Review of an antibody Fv designed against a Streptomyces PTS EIIA protein

The target was a PTS EIIA type-2 domain-containing protein from Streptomyces, possibly a single domain of it. The binder was an antibody Fv. Every structure and binding effect described here was predicted by computation, and none was measured.

Target sequence: MLSGYLTEETVSVRLGAGDKEGAIHEMARLLARSGKVADVDELVATALRREEQGTTGLGEEIAIPHAKTDAVTAPVVGFARSAEGIEWGSLDGTRAKLVFMIAVPEAAAGDEHLRILALLSRKLMDTGFRERLTAAADESAVLGVLREVG

Starting design: VH: QVQLLESGGKLVKPGGSLRLSCAASGFTFSDSYSIWIRQAPGKGLEWISYINNYDGFAIYADSLMGRFTISRDNAKNSLYLQMNSLRTEDTAVYYCARATKKKKKGKVIGYIVDHWGQGTLVTVSS VL: DIVMTQSPLSLPVTPGEPASISCRSSQSSEKPWRQRKREWYLQKPGQSPQLLIYLLSNRASGVPDRFSGSGSGTDFTLKISRVEAEDAGVYYCMQRRMGLLTFGGGTKVEIK

Co-folded model of the target and the binder:
Amino acid sequence: MLSGYLTEETVSVRLGAGDKEGAIHEMARLLARSGKVADVDELVATALRREEQGTTGLGEEIAIPHAKTDAVTAPVVGFARSAEGIEWGSLDGTRAKLVFMIAVPEAAAGDEHLRILALLSRKLMDTGFRERLTAAADESAVLGVLREVG
Amino acid sequence: QVQLLESGGKLVKPGGSLRLSCAASGFTFSDSYSIWIRQAPGKGLEWISYINNYDGFAIYADSLMGRFTISRDNAKNSLYLQMNSLRTEDTAVYYCARATKKKKKGKVIGYIVDHWGQGTLVTVSS
Amino acid sequence: DIVMTQSPLSLPVTPGEPASISCRSSQSSEKPWRQRKREWYLQKPGQSPQLLIYLLSNRASGVPDRFSGSGSGTDFTLKISRVEAEDAGVYYCMQRRMGLLTFGGGTKVEIK
């Protein structure tokens, strides 16, 4: 269930970063508001190493940077929205306007981060869901939309 | 040249399990995404699943309801499809395919399914 | 879910004549980048599918220039300016979304 991984504190309607690396930093700081991030710098480093192996830009204006690292003490998800979009190197050439970050501890059972990623990816195929995320007026409204997942 | 060779297709009974393999050669397997597609006898093409080339992220067609699992081993240049709880409607030729990035002036403009294997026949019958 | 409707289902043609195959997506075409993620494939008798056209209108390597693709909105078309005997087979349109592939039902081109 996606809603168990997010709170209003890990959601932002305005991602201020102008590039991918800045966005990953900003997303990691957003996740840290949960109290579940023991080491923000290591979370960022792990997410950037993953990004160097291949883009986490899904296309259709969506990116989902992710990391499996003991820099977090429990699974946590964040969301932020960028009006201008951020170049993510996505395979379809679109810029990322809806950005999620997924972080799970190394001890997480099986491939928990991949299961969360799959859940998000399938729900994001729903155009109505994406439109409601885009149109939500504030973080509380965004969280309300995200709680409909699962 | 680019080659994708499926194997493991055979006759199985309903409720059975089967693992298909796809051997890749003639290209850098770890630079491409991998896909399974099937074609029931006399029918059209149906996408099954894709898997990325880095951390094993995969998505599946809704109709498969968690019965199929895609995986890959880049060191062995191999793609796999584990099929469980097989039904008669799973009877088909199963193709593996690759998707590669297309670039224009150094910018990725898309990724395209550009090569298919020969297929392997799976028959699910009593 | 997206449905791809292909027409015609069967297309008998005389060698040397033009052919046209249409495909319609059930999805609204509100985003230009979604409209471009459209491919055409040919499956010749006894063979696996082969790529003909990618990203709506680009010919794949080795595909003769008698093949062309076009389209806008929900509709896209494959044209063959002069059909040759080796063009026989089943043609499939396809639309991609973030790794999901949706195929049309196919058009069987038969040489008379």

The prefixes H: and L: mark the binder's heavy and light chains, and unprefixed residues belong to the target. Numbering is sequential along each chain.

In the starting model, CDR-H2 lay against R50, Q53, G54, H66, L117 and A118, while framework residue H:D62 formed a salt bridge with R122. CDR-H1 and CDR-H3 met the loop residue L91. CDR-L3 covered the L58 to I62 loop and helix residue M125, and CDR-L1 reached E60, E61, D92 and T94. Each round made swaps in the best design so far, called the reference, and was compared with it.

Round 1. The swap was Y to Q at heavy position 54 in CDR-H2, where the tyrosine rested on Q53 and G54. Predicted affinity was essentially unchanged, and the starting design remained the reference. Glutamine kept the contact with Q53 but not G54, suggesting that the aromatic ring added little here.

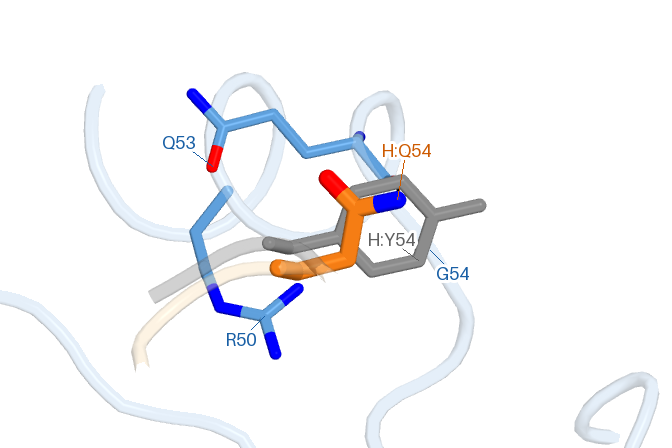
H:Y54Q near R50, Q53 and G54, with the old side chain in gray, the new one in orange and target residues in blue. In every panel, a dashed line is a polar contact in that particular model; the discussion ignores those that don't recur across predictions.

Round 2. Three swaps came together: Y to T at heavy position 33, D to E at heavy position 55, and L to V at light position 100. H:Y33 had packed on L91 and L:L100 on M125, while H:D55 had a salt bridge to R50 and a hydrogen bond to H66. The variant ranked better and became the reference. H:E55 kept both polar interactions and also reached L114, L:V100 stayed on M125, and H:T33 had no steady contact. Glutamate's extra methylene may have improved the fit, but no swap could be credited alone.

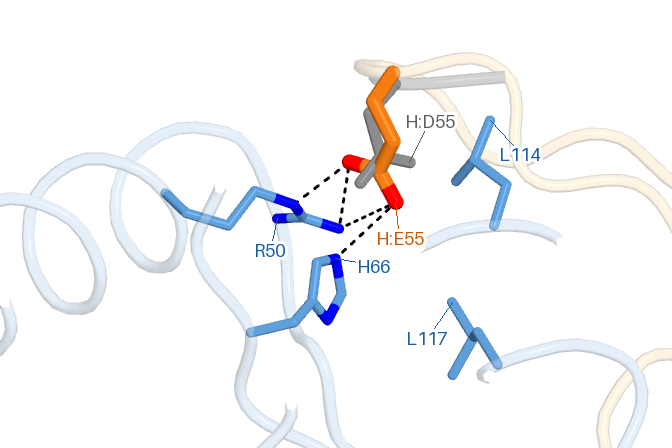
H:D55E with R50, H66, L114 and L117.

Round 3. The light chain took K to G at position 37 and M to W at position 98. L:K37 had lain against D92, and L:M98 among L58, E60, I62, L124 and M125. This design was expected to be a weaker binder and was dropped. Glycine lost D92, while tryptophan kept the methionine's neighbours and hydrogen-bonded to the L58 backbone. The pose shifted, however, breaking the L:R34 salt bridge to E60 and the H:L91-facing backbone bond from H:Y111 to the target. The bulky ring may have forced that shift, though the glycine could also have contributed.

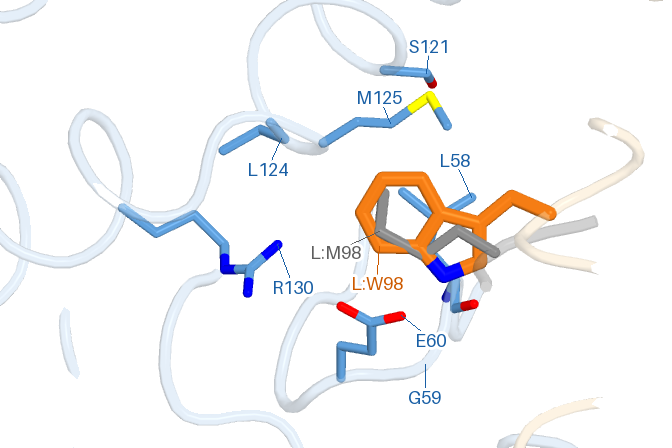
L:M98W with L58, G59, E60, S121, L124, M125 and R130.

Round 4. In CDR-H2, G to K at heavy position 56 replaced a residue that only grazed L114. Predicted affinity fell, so the reference stood. Lysine found no steady partner, although hydrogen bonds appeared from H:Y54 to Q53 and from H:G110 to L91. The contacts did not explain the loss. The loop may have needed a backbone shape that glycine adopts most easily.

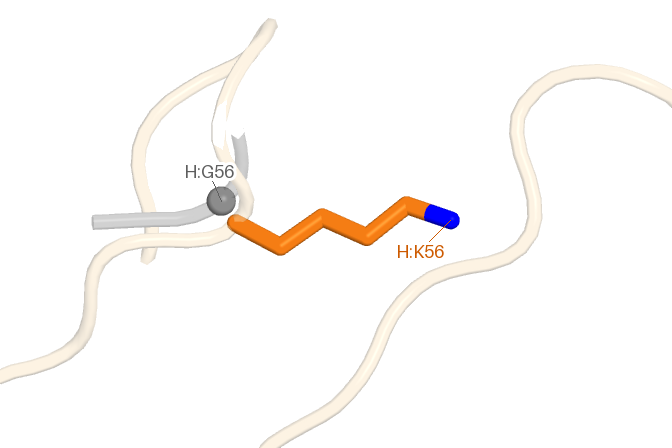
H:G56K, with no target residue close enough to be drawn.

Round 5. E to D at heavy position 55 was paired with W to E at light position 33. H:E55 had engaged R50, H66 and L114, and L:W33 had lain across E60, E61 and T94. The pair ranked far worse, gave no reliable pose and was discarded. Aspartate had been compatible with the starting pose, so suspicion fell mainly on L:E33, which traded a broad ring for a negative charge beside the target's glutamates. Neither swap was tested alone.

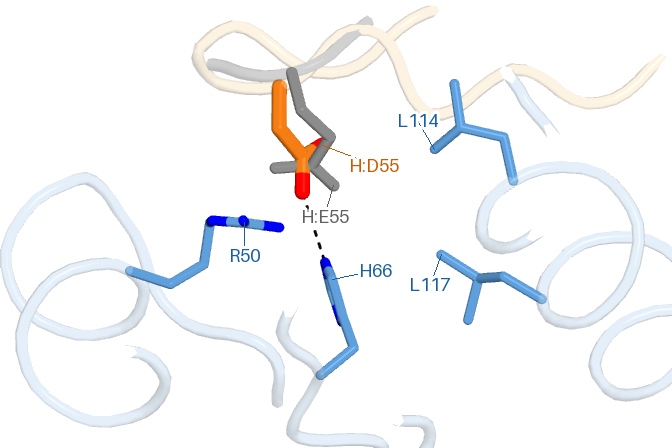
H:E55D with R50, H66, L114 and L117.

Round 6. The heavy chain received Y to H at position 54 and K to A at position 107. H:Y54 had packed on R50 and Q53 in the reference, while H:K107 in CDR-H3 sat near the like-charged R95. Predicted affinity fell sharply, and neither swap was kept. Histidine touched only Q53, and alanine made no steady contact. Since glutamine had been tolerated at position 54 with the same lone partner, losing the lysine may have mattered, but the contacts left the cause unclear.

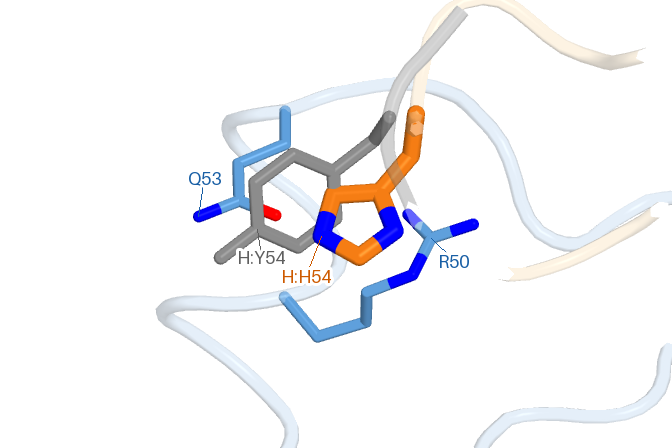
H:Y54H with R50 and Q53.

Round 7. The swap was G to A at heavy position 56, the glycine at the edge of L114. The result ranked far worse, with no dependable pose, and the glycine stayed. A methyl group had done more harm than lysine in round 4, so size alone was a poor explanation. Both results fitted the inference that this loop needed glycine's backbone freedom.

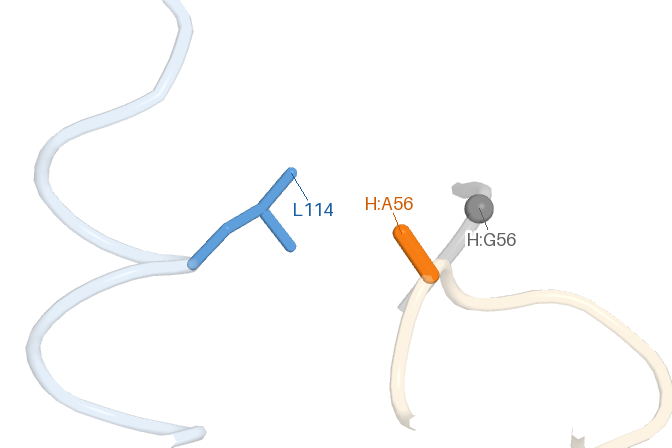
H:G56A beside L114.

Round 8. CDR-L3 took R to K at light position 97. The arginine had packed on E60 and M125, formed a salt bridge with E60 and hydrogen-bonded to the M125 backbone, all close to the positive R130. The lysine variant was expected to bind more weakly and was set aside. It preserved everything except the salt bridge. Arginine's longer reach and branched tip probably let it serve both partners at once.

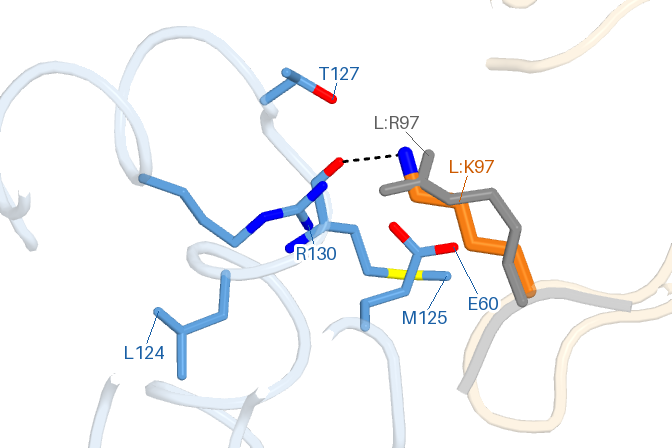
L:R97K with E60, L124, M125, T127 and R130.

Round 9. The swap was K to Q at light position 37 in CDR-L1. In the reference, this lysine touched D92 but no longer formed the starting salt bridge. Predicted affinity rose, and the variant became the reference. Glutamine also rested on D92, so the contacts did not account for the gain. A neutral amide may have sat more comfortably in a loop crowded with positive charges.

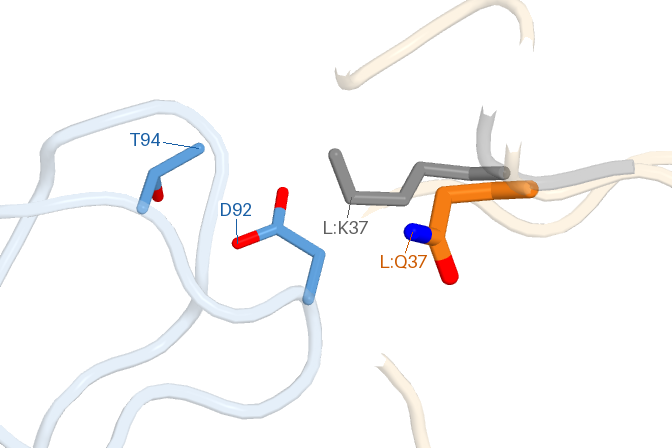
L:K37Q with D92 and T94.

Round 10. The heavy swaps were Y to R at position 50, V to T at position 108, and G to Q at position 110. H:Y50 had brushed L91, H:V108 the stretch from G89 to G93, and H:G110 both L91 and D92. The combination ranked far worse and was not kept. Arginine had no steady contact, threonine packed on L91, and glutamine met L91 and D92 with a hydrogen bond to the L91 backbone. Meanwhile, the reference's H:K107 salt bridge to E87, H:Y111 backbone bond to L91 and L:Q37 contact with D92 disappeared. The new contacts seemed to displace more useful ones.

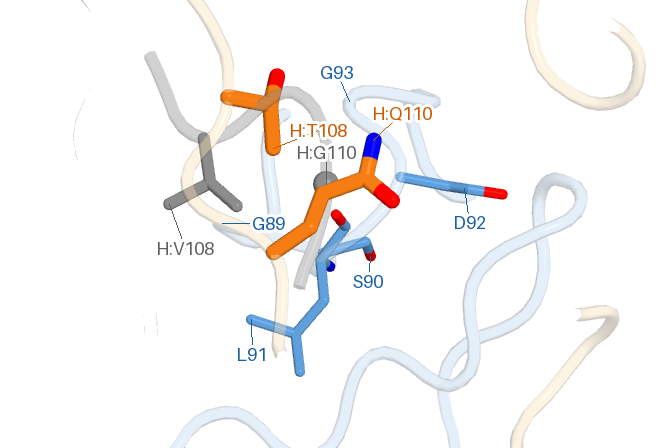
H:V108T and H:G110Q with G89, S90, L91, D92 and G93.

Round 11. R to H at light position 97 replaced the arginine that linked E60 with the M125 backbone. A much weaker binder was predicted, and the reference held. Histidine still packed on both residues but made neither polar interaction, although L:W33 gained a hydrogen bond to E60. Being short and largely neutral, it lost more than lysine had, which supported a need for both reach and charge.

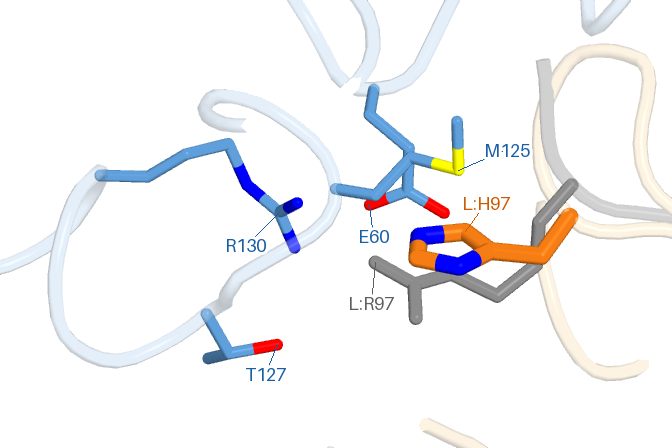
L:R97H with E60, M125, T127 and R130.

Round 12. The swap was M to T at light position 98, where methionine contacted L58, E60, I62 and M125. The design ranked worse, so methionine was retained. Threonine lost I62, and new heavy-chain contacts with Q53, T55 and G89 did not compensate. A short, polar side chain probably filled this largely hydrophobic recess less well.

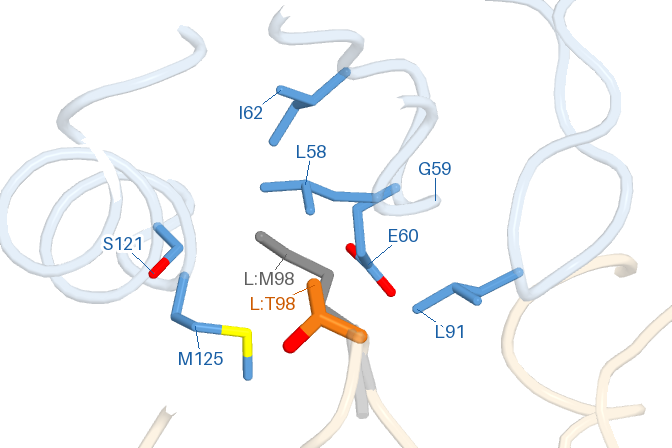
L:M98T with L58, G59, E60, I62, L91, S121 and M125.

Round 13. I to L at heavy position 109 accompanied Q to K at light position 37 and G to P at light position 99. H:I109 had skimmed L91, D92 and G93, L:Q37 had packed on D92, and L:G99 had grazed L91. Predicted affinity fell steeply, and all three were dropped. Lysine added a hydrogen bond to the D92 backbone, while leucine and proline made only glancing contacts. The salt bridges to R122 and E87 vanished, as did the L:R97 bond to M125. Proline may have distorted CDR-L3, and the lysine reversed the favorable swap of round 9.

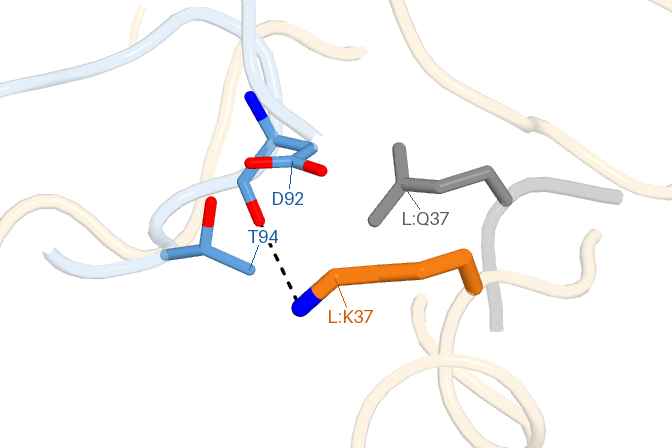
L:Q37K with D92 and T94.

Round 14. The swaps were F to Y at heavy position 57, Q to K at light position 37, and M to D at light position 98. H:F57 had covered L117 and A118, L:Q37 had touched D92, and L:M98 had filled its recess. The variant ranked far worse, could not be placed with confidence and was discarded. Aspartate in a hydrophobic site beside E60 was a plausible cause, but its effect was not separated from the others.

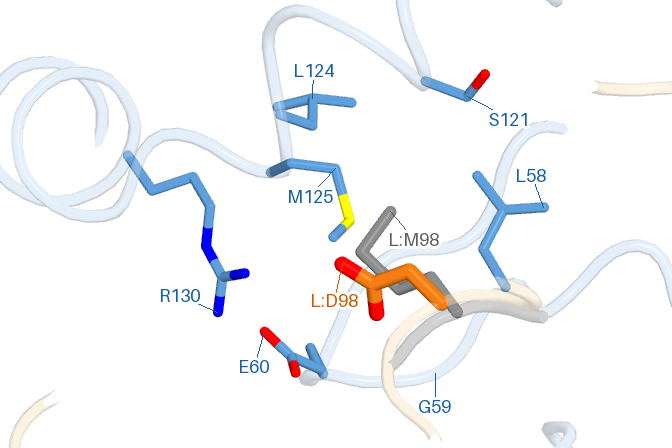
L:M98D laid onto the earlier design's pose, with L58, G59, E60, S121, L124, M125 and R130.

Round 15. CDR-H3 took I to E at heavy position 109 and Y to L at heavy position 111. The isoleucine had lightly touched L91, D92 and G93, while the tyrosine packed on L91 and shared a backbone hydrogen bond with it. This design was expected to be a stronger binder and became the reference. Both new residues kept those contacts. In addition, H:K107 packed on G93, and backbone hydrogen bonds formed from H:V108 to G93 and from H:G110 to L91. The pair apparently seated CDR-H3 more closely along the target loop.

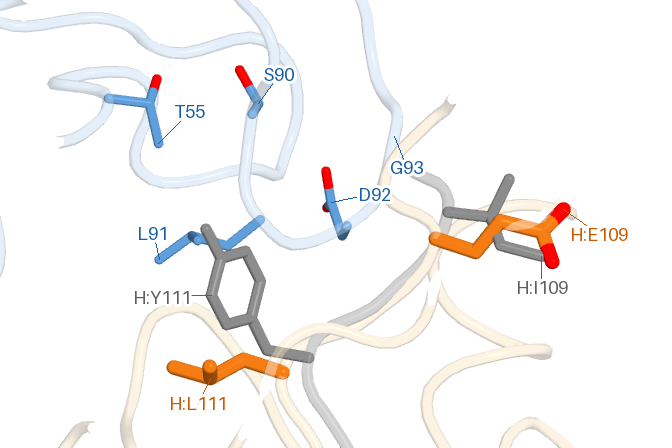
H:Y111L and H:I109E with T55, S90, L91, D92 and G93.

Round 16. L to A at heavy position 111 joined R to L at light position 34 and V to S at light position 100. H:L111 had packed on L91 and bonded to its backbone, L:R34 had paired with E60 near R130, and L:V100 had rested on M125. The variant ranked worse, leaving the reference in place. Alanine still touched L91 but lost the hydrogen bond, leucine and serine only grazed E60 and M125, and L:M98 lost I62. Any of these losses could have contributed.

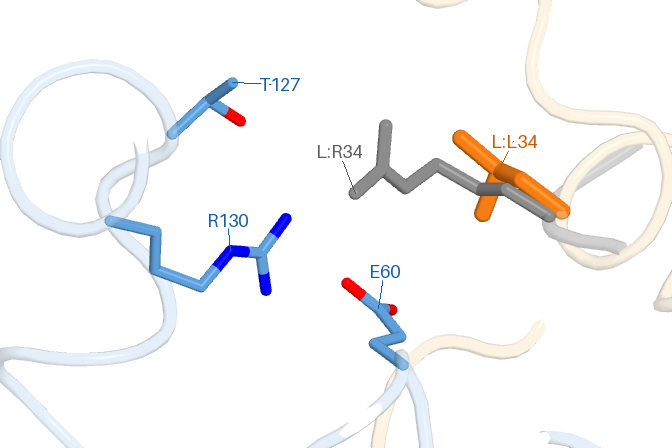
L:R34L with E60, T127 and R130.

The best design came from round 15. It carried H:Y33T, H:D55E, H:I109E, H:Y111L, L:K37Q and L:L100V, ranked far better than the start, and had a confidently predicted interface.

Final design: VH: QVQLLESGGKLVKPGGSLRLSCAASGFTFSDSTSIWIRQAPGKGLEWISYINNYEGFAIYADSLMGRFTISRDNAKNSLYLQMNSLRTEDTAVYYCARATKKKKKGKVEGLIVDHWGQGTLVTVSS VL: DIVMTQSPLSLPVTPGEPASISCRSSQSSEKPWRQRQREWYLQKPGQSPQLLIYLLSNRASGVPDRFSGSGSGTDFTLKISRVEAEDAGVYYCMQRRMGVLTFGGGTKVEIK

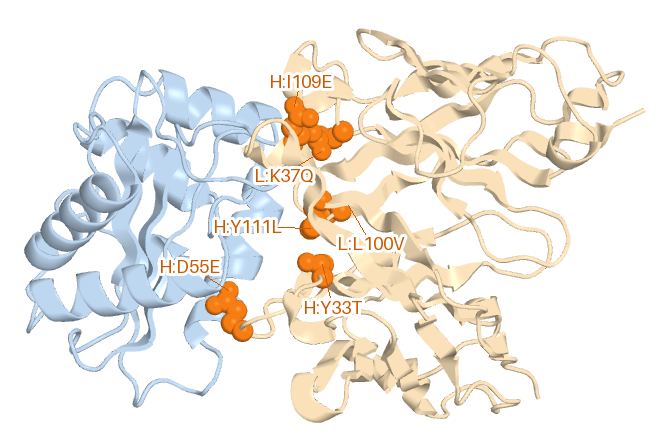
The final complex, with the target in pale blue, the binder in pale orange and side chains that differ from the start as orange spheres.

The clearest preferences in the predictions came from single swaps. They favored arginine at L:97 to link E60 with M125, a long, flexible, hydrophobic methionine at L:98 to reach I62, glycine at H:56, and glutamine over lysine at L:37. H:54 accepted either tyrosine or glutamine.

Less directly, they favored glutamate at H:55 against R50 and H66, phenylalanine at H:57 on L117 and A118, tryptophan at L:33 and arginine at L:34 by E60, and a small hydrophobic residue at L:100 on M125. The best model also paired H:D62 with R122 and H:K107 with E87, while a CDR-H3 carrying H:E109 and H:L111 lay backbone to backbone with L91 and G93. The predictions argued against any side chain at H:56, shorter ones at L:97 or L:98 and, more tentatively, acids beside E60 or added bulk that disturbed existing salt bridges and backbone bonds.